Q: The target is the plasmid stabilization system protein from Aquisphaera giovannonii: MSVSRRSPAYQIDGRVSIALDALDERQRRAVGAMIANRDRFLESTSDPSRIRKISRTRPLYALEAPDGLRVIYSHVGDEIVVMDLMHQATLDQFRRKTSLPNDRRVKGEEIHQEVS

The starting antibody Fv is: VH: EVQLQESGPSLVKPSQTLSLTCSVTGDSVSSNNWSWIRKFPGNKLEYMGYIRYDGDTNYHPSLKSRISITRDTSKNQYYLQLNSVTTEDTATYYCARSGLDYWGQGTSVTVSS VL: DIVLTQSPATLSVTPGDSVSLSCRASQSTLLRMHWYQQKSHESPRLLIKYTSKLASGIPSRFSGSGSGTDFTLSINSVETEDFGMYFCQQAHPLTVTFGGGTKLEIK

Structure prediction before any mutation:
């Protein structure tokens, strides 16, 4: 009989726990149910129309959650790491900034941010 | 219970546009994401694409130049248009909720002169 | 796109036999492998979700397993109602593709 000593295949970063604590009770329960364990997470990510790849080169994804929330995770092989929780607007800002700083001539194409 | 029903012509001539309707009950087209799938003679399944609750679409790359998926939220319906059909588009067409947990009964479409 | 190759194309068995159907992916599916049954003149029916979870209402003689690129649908003691087509389907990272199917038929 052999015993596998593989590391846990499902991890939730502490940033997610902190972000969950900042939500109202209804939101916390909804998101918490989606990421509660590996089986729940696999079920929550089974519809590709609710998932967006957020990096061209890294295996980073955003899962749609209620109220404009997005669950940021990585999935490589059998290893899943739930990395962050943020609103769609915040994610959109990060994606714009990460696509801006390269050799592209962004200054000639000014980016207008709408500030609330 | 969520129910989907396809409707449209069963026969379309080559070079014409195939237009199908999916009528949804038990759920709202504006609250979920909705797909079209087809099954060719010989049992090959092809996922054609989806429309999201916010109207954004995603299409299979091989169909991208000729497919359009649209919706009418007031009628609780969504639609498939496939342009410039050939006999190779002969198939049974299914609408489905994008998690593929609820499917219509399918509608057989033949493309023939 | 991820290509799914199902084998065998046809599997002829006698009721009561136990069988395994294979689905091989051209690259990792990230464990989002699903299995459908389609009998003649019916819509596909979901059997197994995300590799190994039995869908609601599906008999326990069906089971799924696998990881990486190699996935298996198992039927313990095939019943006459089980004959038909079986499709694997992957839904991650962002595409939906189906395997070519395995026909399970009576020997």
């Amino acid at each position: 009989m052999s015993v596998s000593r593989r590391s846990p295949a499902y991890q939730i970063d502490g940033r997610v726990s902190i972000a969950l604590d900042a939500l109202d009770e209804r939101q916390r329960r909804a998101v918490g149910a989606m990421i509660a364990n590996r089986d729940r997470f696999l079920e929550s990510t089974s519809d590709p129309s609710r998932i967006r790849k957020i990096s061209r080169t890294r295996p980073l994804y955003a899962l749609e959650a209620p109220d404009g929330l997005r669950v940021i995770y990585s999935h490589v092989g059998d290893e899943i790491v739930v990395m962050d929780l943020m609103h769609q607007a915040t994610l959109d800002q990060f994606r714009r900034k990460t696509s801006l700083p390269n050799d592209r001539r962004v200054k000639g194409e000014e980016i207008h941010q709408e500030v609330s | 219970e969520v129910q989907l029903q396809e409707s449209g012509p069963s026969l379309v001539k080559p070079s014409q546009t195939l237009s199908l309707t999916c009528s949804v009950t038990g759920d709202s087209v504006s609250s979920n994401n909705w797909s079209w799938i087809r099954k060719f003679p010989g049992n090959k399944l092809e996922y054609m694409g989806y429309i999201r609750y916010d109207g954004d679409t995603n299409y299979h790359p091989s169909l991208k130049s000729r497919i359009s998926i649209t919706r009418d939220t007031s009628k609780n319906q969504y639609y498939l248009q496939l342009n410039s059909v050939t006999t190779e588009d002969t198939a049974t067409y299914y609408c489905a909720r994008s998690g593929l947990d609820y499917w219509g009964q399918g509608t057989s479409v033949t493309v023939s002169s | 796109d991820i290509v799914l190759t199902q084998s065998p194309a046809t599997l002829s068995v006698t009721p009561g036999d136990s069988v395994s159907l294979s689905c091989r992916a051209s690259q990792s599916t990230l464990l989002r492998m699903h299995w459908y049954q389609q009998k003649s003149h019916e819509s596909p029916r979901l059997l197994i979700k995300y590799t190994s979870k039995l869908a609601s209402g599906i008999p326990s003689r069906f089971s799924g397993s696998g990881s990486g690129t190699d996935f298996t649908l198992s039927i313990n003691s095939v019943e006459t109602e089980d004959f038909g087509m079986y499709f694997c389907q992957q839904a991650h990272p962002l595409t939906v593709t189906f395997g070519g199917g395995t026909k399970l038929e009576i020997k």

A: Every structure and effect on binding here comes from computation, not experiment.

Q: Numbering sequentially along each chain, is binding tighter or looser after light-chain T29S?

A: Tighter, by prediction, so this mutant becomes the incumbent. Threonine has no steady contact, whereas serine's backbone hydrogen-bonds to target H75. The pose shifts: heavy-chain S98 gains hydrogen bonds to target D47 and S49, while light-chain R32 loses those to target T45. The smaller residue may help by letting the antibody resettle.

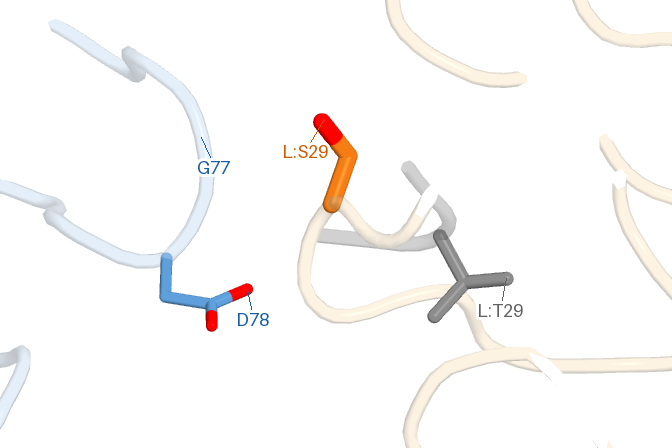
Light-chain T29S, with the old side chain gray, the new one orange, and target G77 and D78 blue. These views use one predicted model apiece and draw its polar contacts as dashes; only those that persist from model to model count as bonds in the text.

Q: Compared with the incumbent, does light-chain T95Q improve binding?

A: No, predicted binding declines. Neither residue steadily touches the target, but light-chain P93 loses its packing against target Y61, and light-chain L30 against target L42, suggesting an indirect effect.

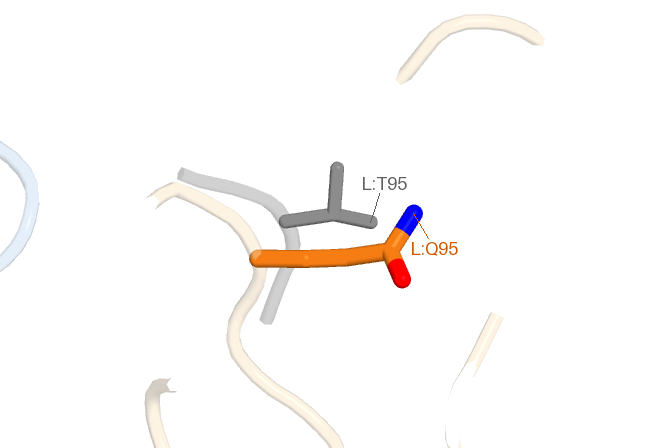
Light-chain T95Q, with no target residue close enough to draw.

Q: Is the light-chain L30Y mutant a better binder?

A: No, it is predicted to be poorer. This CDR-L1 leucine nestles against target R38, L42, D78 and I80. Tyrosine keeps only R38 and D78, and light-chain S29 loses its hydrogen bond. The ring probably fits poorly, outweighing new heavy-chain contacts elsewhere.

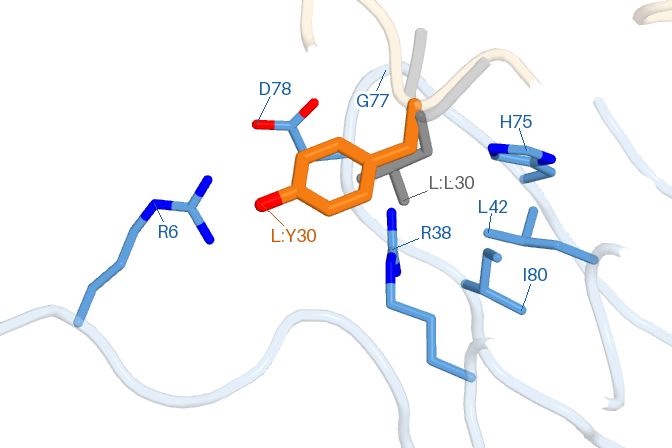
Light-chain L30Y amid target residues including R38, L42, D78 and I80.

Q: Is heavy-chain N32T an upgrade or a downgrade?

A: A large predicted downgrade. Both residues hydrogen-bond from CDR-H1 to target R50, so the contacts don't explain it.

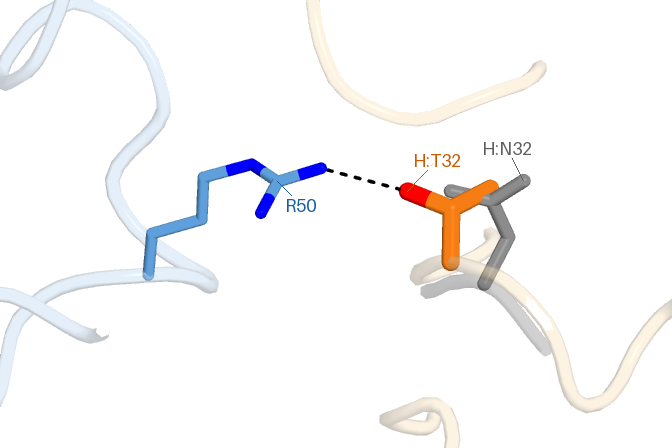
Heavy-chain N32T beside target R50.

Q: Tighter or looser after heavy-chain S98I?

A: Far looser in the model, with no reliable pose. Isoleucine lacks the hydroxyl that suits target D47 and S49, and its greasy, branched side chain may crowd this polar spot at CDR-H3.

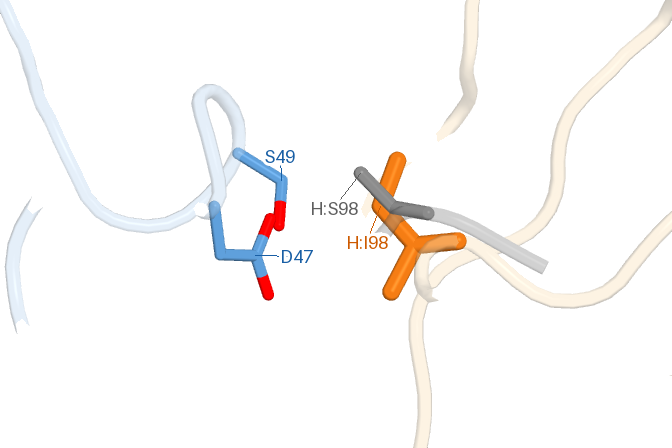
Heavy-chain S98I with target D47 and S49.

Q: Does heavy-chain Y53K improve on the incumbent?

A: No, computed binding declines. The CDR-H2 tyrosine lies against target E64 and hydrogen-bonds to it; lysine hardly reaches it. The pose shifts, breaking heavy-chain R52's salt bridge to that glutamate. Opposite charge apparently cannot replace the ring's fit.

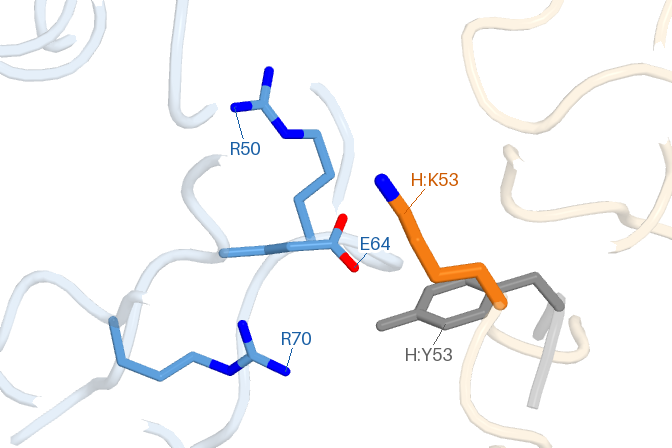
Heavy-chain Y53K with target R50, E64 and R70.

Q: Does light-chain H34S make a better binder?

A: No, a poorer one is predicted. Histidine only grazes target S46, and serine makes no lasting contact. The pose moves, and light-chain H92 replaces light-chain S29 in hydrogen-bonding to target H75. The original histidine may support the surrounding loops.

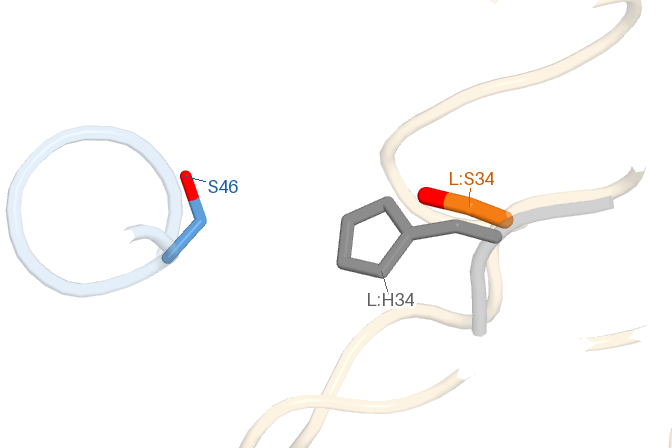
Light-chain H34S near target S46.

Q: Upgrade or downgrade with light-chain H92R?

A: Neither; it is a predicted sideways move, and the incumbent stays. Both CDR-L3 residues rest against target H75. Arginine adds a hydrogen bond there, perhaps offset by the cost of ordering its flexible side chain.

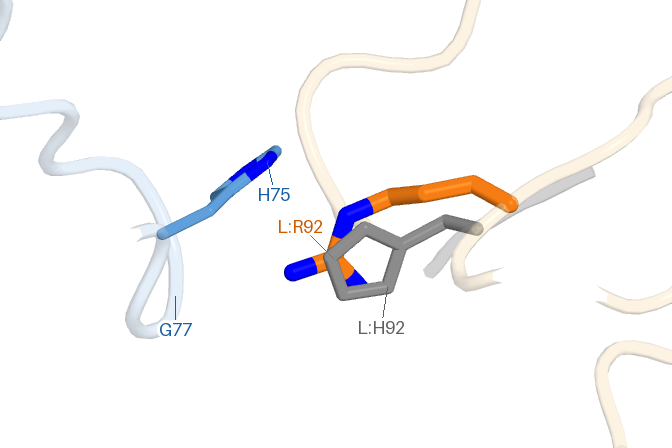
Light-chain H92R with target H75 and G77.

Q: Is binding tighter or looser with heavy-chain N33S?

A: Much looser, as modelled. Asparagine presses against target S49 and hydrogen-bonds to both its backbone and side chain. Serine keeps only the side-chain bond, and in the shifted pose heavy-chain S98 loses its bond to that residue. Serine seems too short for the double grip.

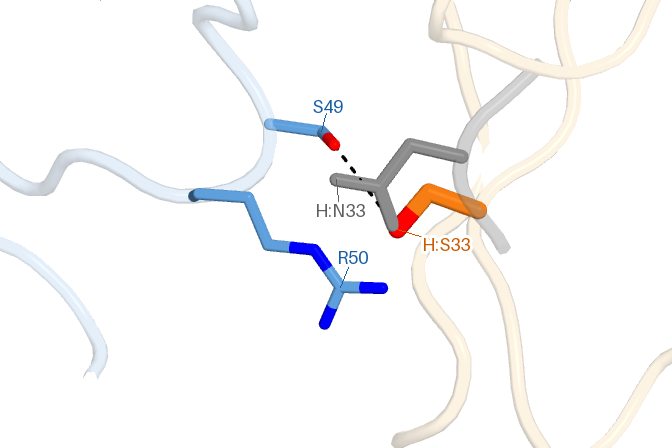
Heavy-chain N33S with target S49 and R50.

Q: Does binding improve with heavy-chain D54R and G99R plus light-chain L30E and R32L?

A: No, predicted binding falls sharply, and no dependable pose emerges. The changes remove light-chain L30's hydrophobic side chain and the charge that pairs light-chain R32 with target D39, while adding bulk near target D47. No single change can be blamed.

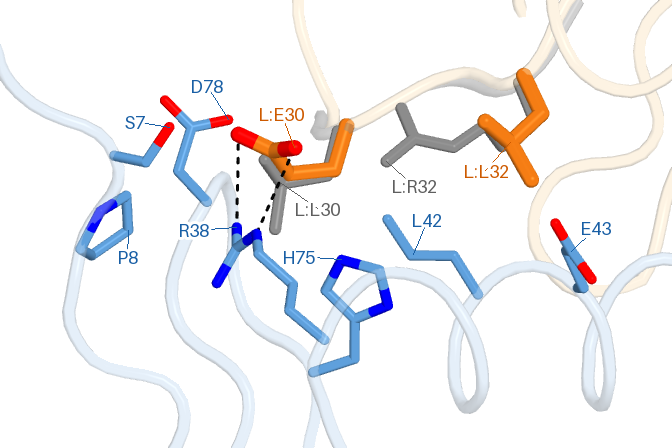
Light-chain L30E and R32L with target residues including R38, L42 and D78.

Q: Is a mutant with heavy-chain W34L, Y53D and S98L plus light-chain R32I a better binder?

A: No, far poorer by prediction. Heavy-chain D53 pairs with target R52 instead of touching E64. Heavy-chain L98 and light-chain I32 trade polar bonds for packing, and heavy-chain N33 loses its bonds to target S49 as the pose shifts. Heavy-chain position 34 has no steady contact either way. The polar losses plausibly add up.

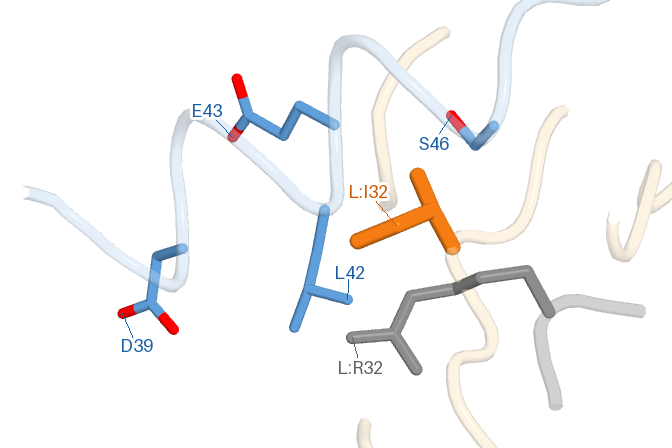
Light-chain R32I with target D39, L42, E43 and S46.

Q: Is light-chain Y50Q an upgrade or a downgrade?

A: A predicted upgrade, and it joins the incumbent. The CDR-L2 tyrosine leans on target E43 and S46. Glutamine keeps the E43 packing and hydrogen-bonds to S46, so a flexible amide seems to suit this polar helix surface.

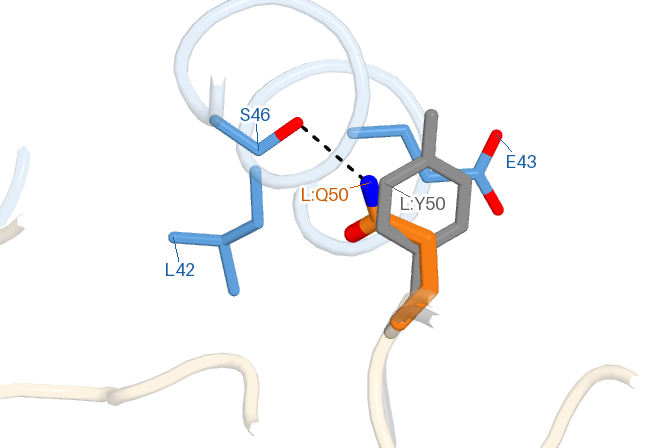
Light-chain Y50Q with target L42, E43 and S46.

Q: Tighter or looser after heavy-chain Y53D and S98Q with light-chain L31S and R32P?

A: Far looser is the prediction, without a trustworthy pose. Light-chain L31 has no steady contact, but the other replaced residues bond to target E64, D47, S49 and D39. Proline may also distort CDR-L1, though these effects cannot be separated.

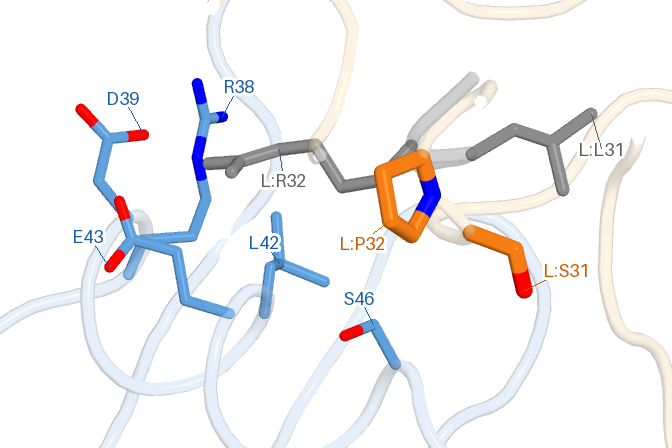
Light-chain R32P and L31S laid onto the earlier pose, near target R38, D39 and L42.

Q: Against the incumbent, does light-chain P93G improve binding?

A: No, modelled binding drops steeply. Proline sits against target Y61, while glycine merely brushes target P48 and I51. The pose shifts and, despite new heavy-chain contacts, light-chain L94 leaves target P48 and K53. Proline probably supplies both packing and rigidity to CDR-L3.

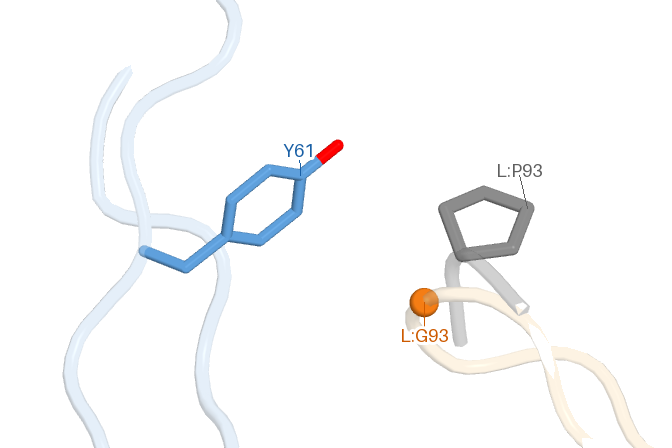
Light-chain P93G beside target Y61.

Q: Do heavy-chain N58G, Y59T and G99N with light-chain I at position 30 (L30I) make a better binder?

A: Yes, a better one is predicted, and all four carry forward. Heavy-chain positions 58 and 59 previously lack steady contacts; now glycine skims target I111 to Q113, and threonine forms a backbone-to-backbone hydrogen bond with target H112. In the shifted pose, heavy-chain Y47, Y50 and D54 engage target I111, Q113 and S116, respectively.

Heavy-chain position 99 still only grazes target D47, light-chain I30 gives up leucine's packing, and heavy-chain N32 and N33 lose hydrogen bonds. Engaging the target's C-terminal stretch probably outweighs these losses, but no change earns the credit alone.

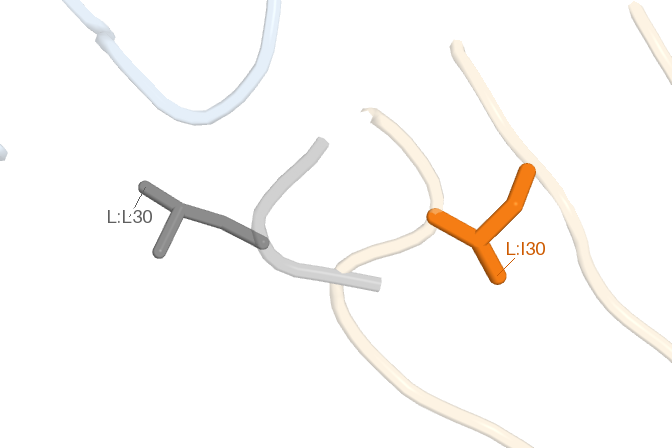
Light-chain L30I, with the old binder laid onto the new pose and no target residue close enough to draw.

Q: Upgrade or downgrade for heavy-chain Y53D with light-chain L31T, R32I and T95D?

A: A large computed downgrade. Heavy-chain D53 puts negative charge beside target E64. Light-chain T31 loses packing on target L42, H75 and D78, light-chain I32 loses the salt bridge to target D39, and light-chain D95 leaves target E109 and E110. The pose shifts, shedding C-terminal contacts. Repulsion and lost packing may both contribute.

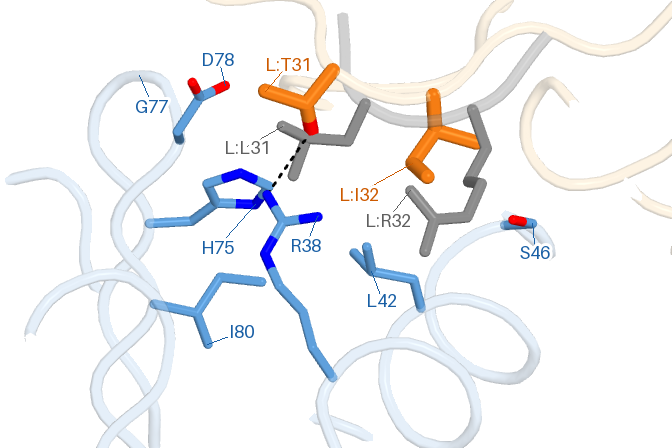
Light-chain L31T and R32I with target residues including R38, L42, H75 and D78.

Q: Tighter or looser after heavy-chain S98N?

A: Far looser, according to the prediction. Asparagine still hydrogen-bonds to target D47 and S49, although heavy-chain D54 loses its bond to target S116. That hardly explains so large a drop; the site may simply need a small residue.

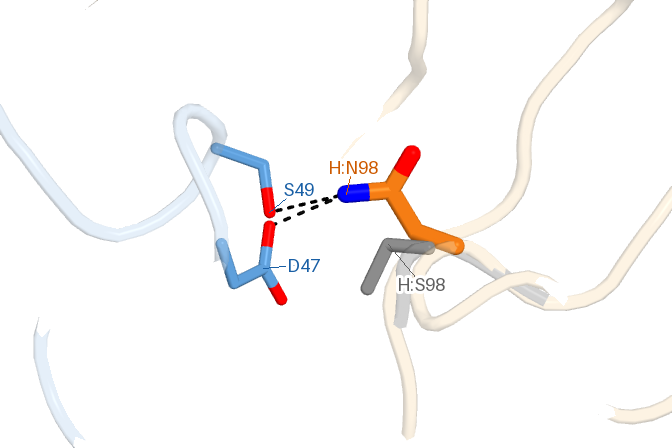
Heavy-chain S98N with target D47 and S49.

Q: Does heavy-chain Y50F with light-chain R32S, A91K and T97S improve binding?

A: No, predicted binding declines greatly. Lacking the hydroxyl, phenylalanine loses the hydrogen bond to target Q113, along with packing on I111. Neither serine holds a contact, so the salt bridge to target D39 disappears, and light-chain Q50 loses its bond to target S46. Lysine's new contacts around target T45 apparently cannot offset the combined losses.

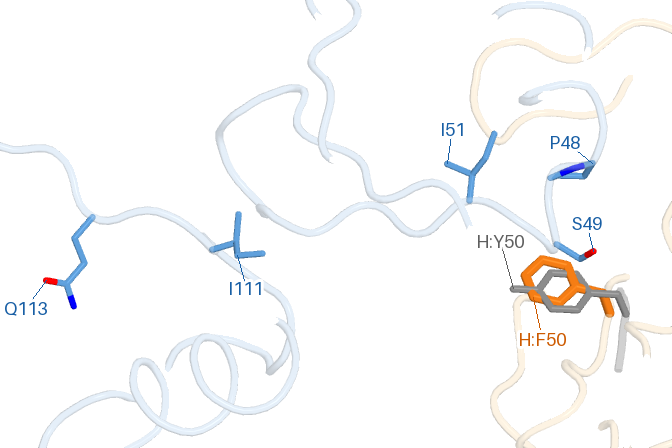
Heavy-chain Y50F with target P48, S49, I51, I111 and Q113.

Q: Which design comes out best?

A: The one with light-chain T29S, L30I and Y50Q and heavy-chain N58G, Y59T and G99N. Its interface is confidently modelled, and it is predicted to bind far better than the start: VH: EVQLQESGPSLVKPSQTLSLTCSVTGDSVSSNNWSWIRKFPGNKLEYMGYIRYDGDTGTHPSLKSRISITRDTSKNQYYLQLNSVTTEDTATYYCARSNLDYWGQGTSVTVSS VL: DIVLTQSPATLSVTPGDSVSLSCRASQSSILRMHWYQQKSHESPRLLIKQTSKLASGIPSRFSGSGSGTDFTLSINSVETEDFGMYFCQQAHPLTVTFGGGTKLEIK

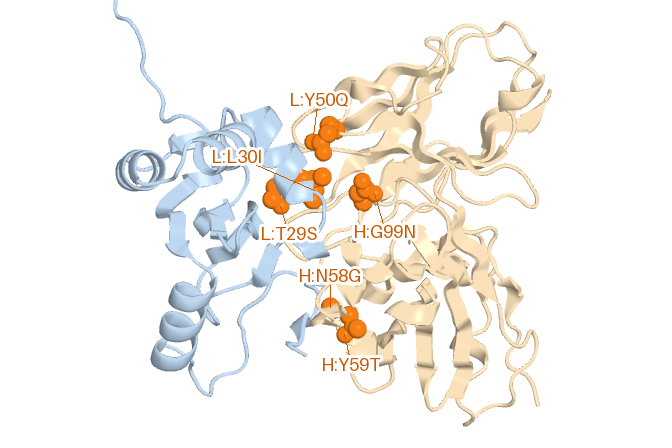
The final complex, target pale blue and binder pale orange, with side chains that differ from the start as orange spheres.

Q: What does this target want from a binder?

A: The predictions favor precisely sized polar residues around target D47 and S49: serine at heavy-chain 98 and asparagine at heavy-chain 33. They favor tyrosine at heavy-chain 53 for target E64, and CDR-H2 backbone pairing with target H112 and E114.

On the light chain, they favor a small serine at 29, glutamine at 50 for target S46, and proline at 93 against target Y61. Light-chain R32 looks worth keeping for target D39, though it is only ever replaced alongside other changes.

They disfavor enlarging heavy-chain S98, putting charge at heavy-chain 53, and an aromatic ring at light-chain 30. Even changes that preserve hydrogen bonds, such as heavy-chain N32T, can cost much predicted binding.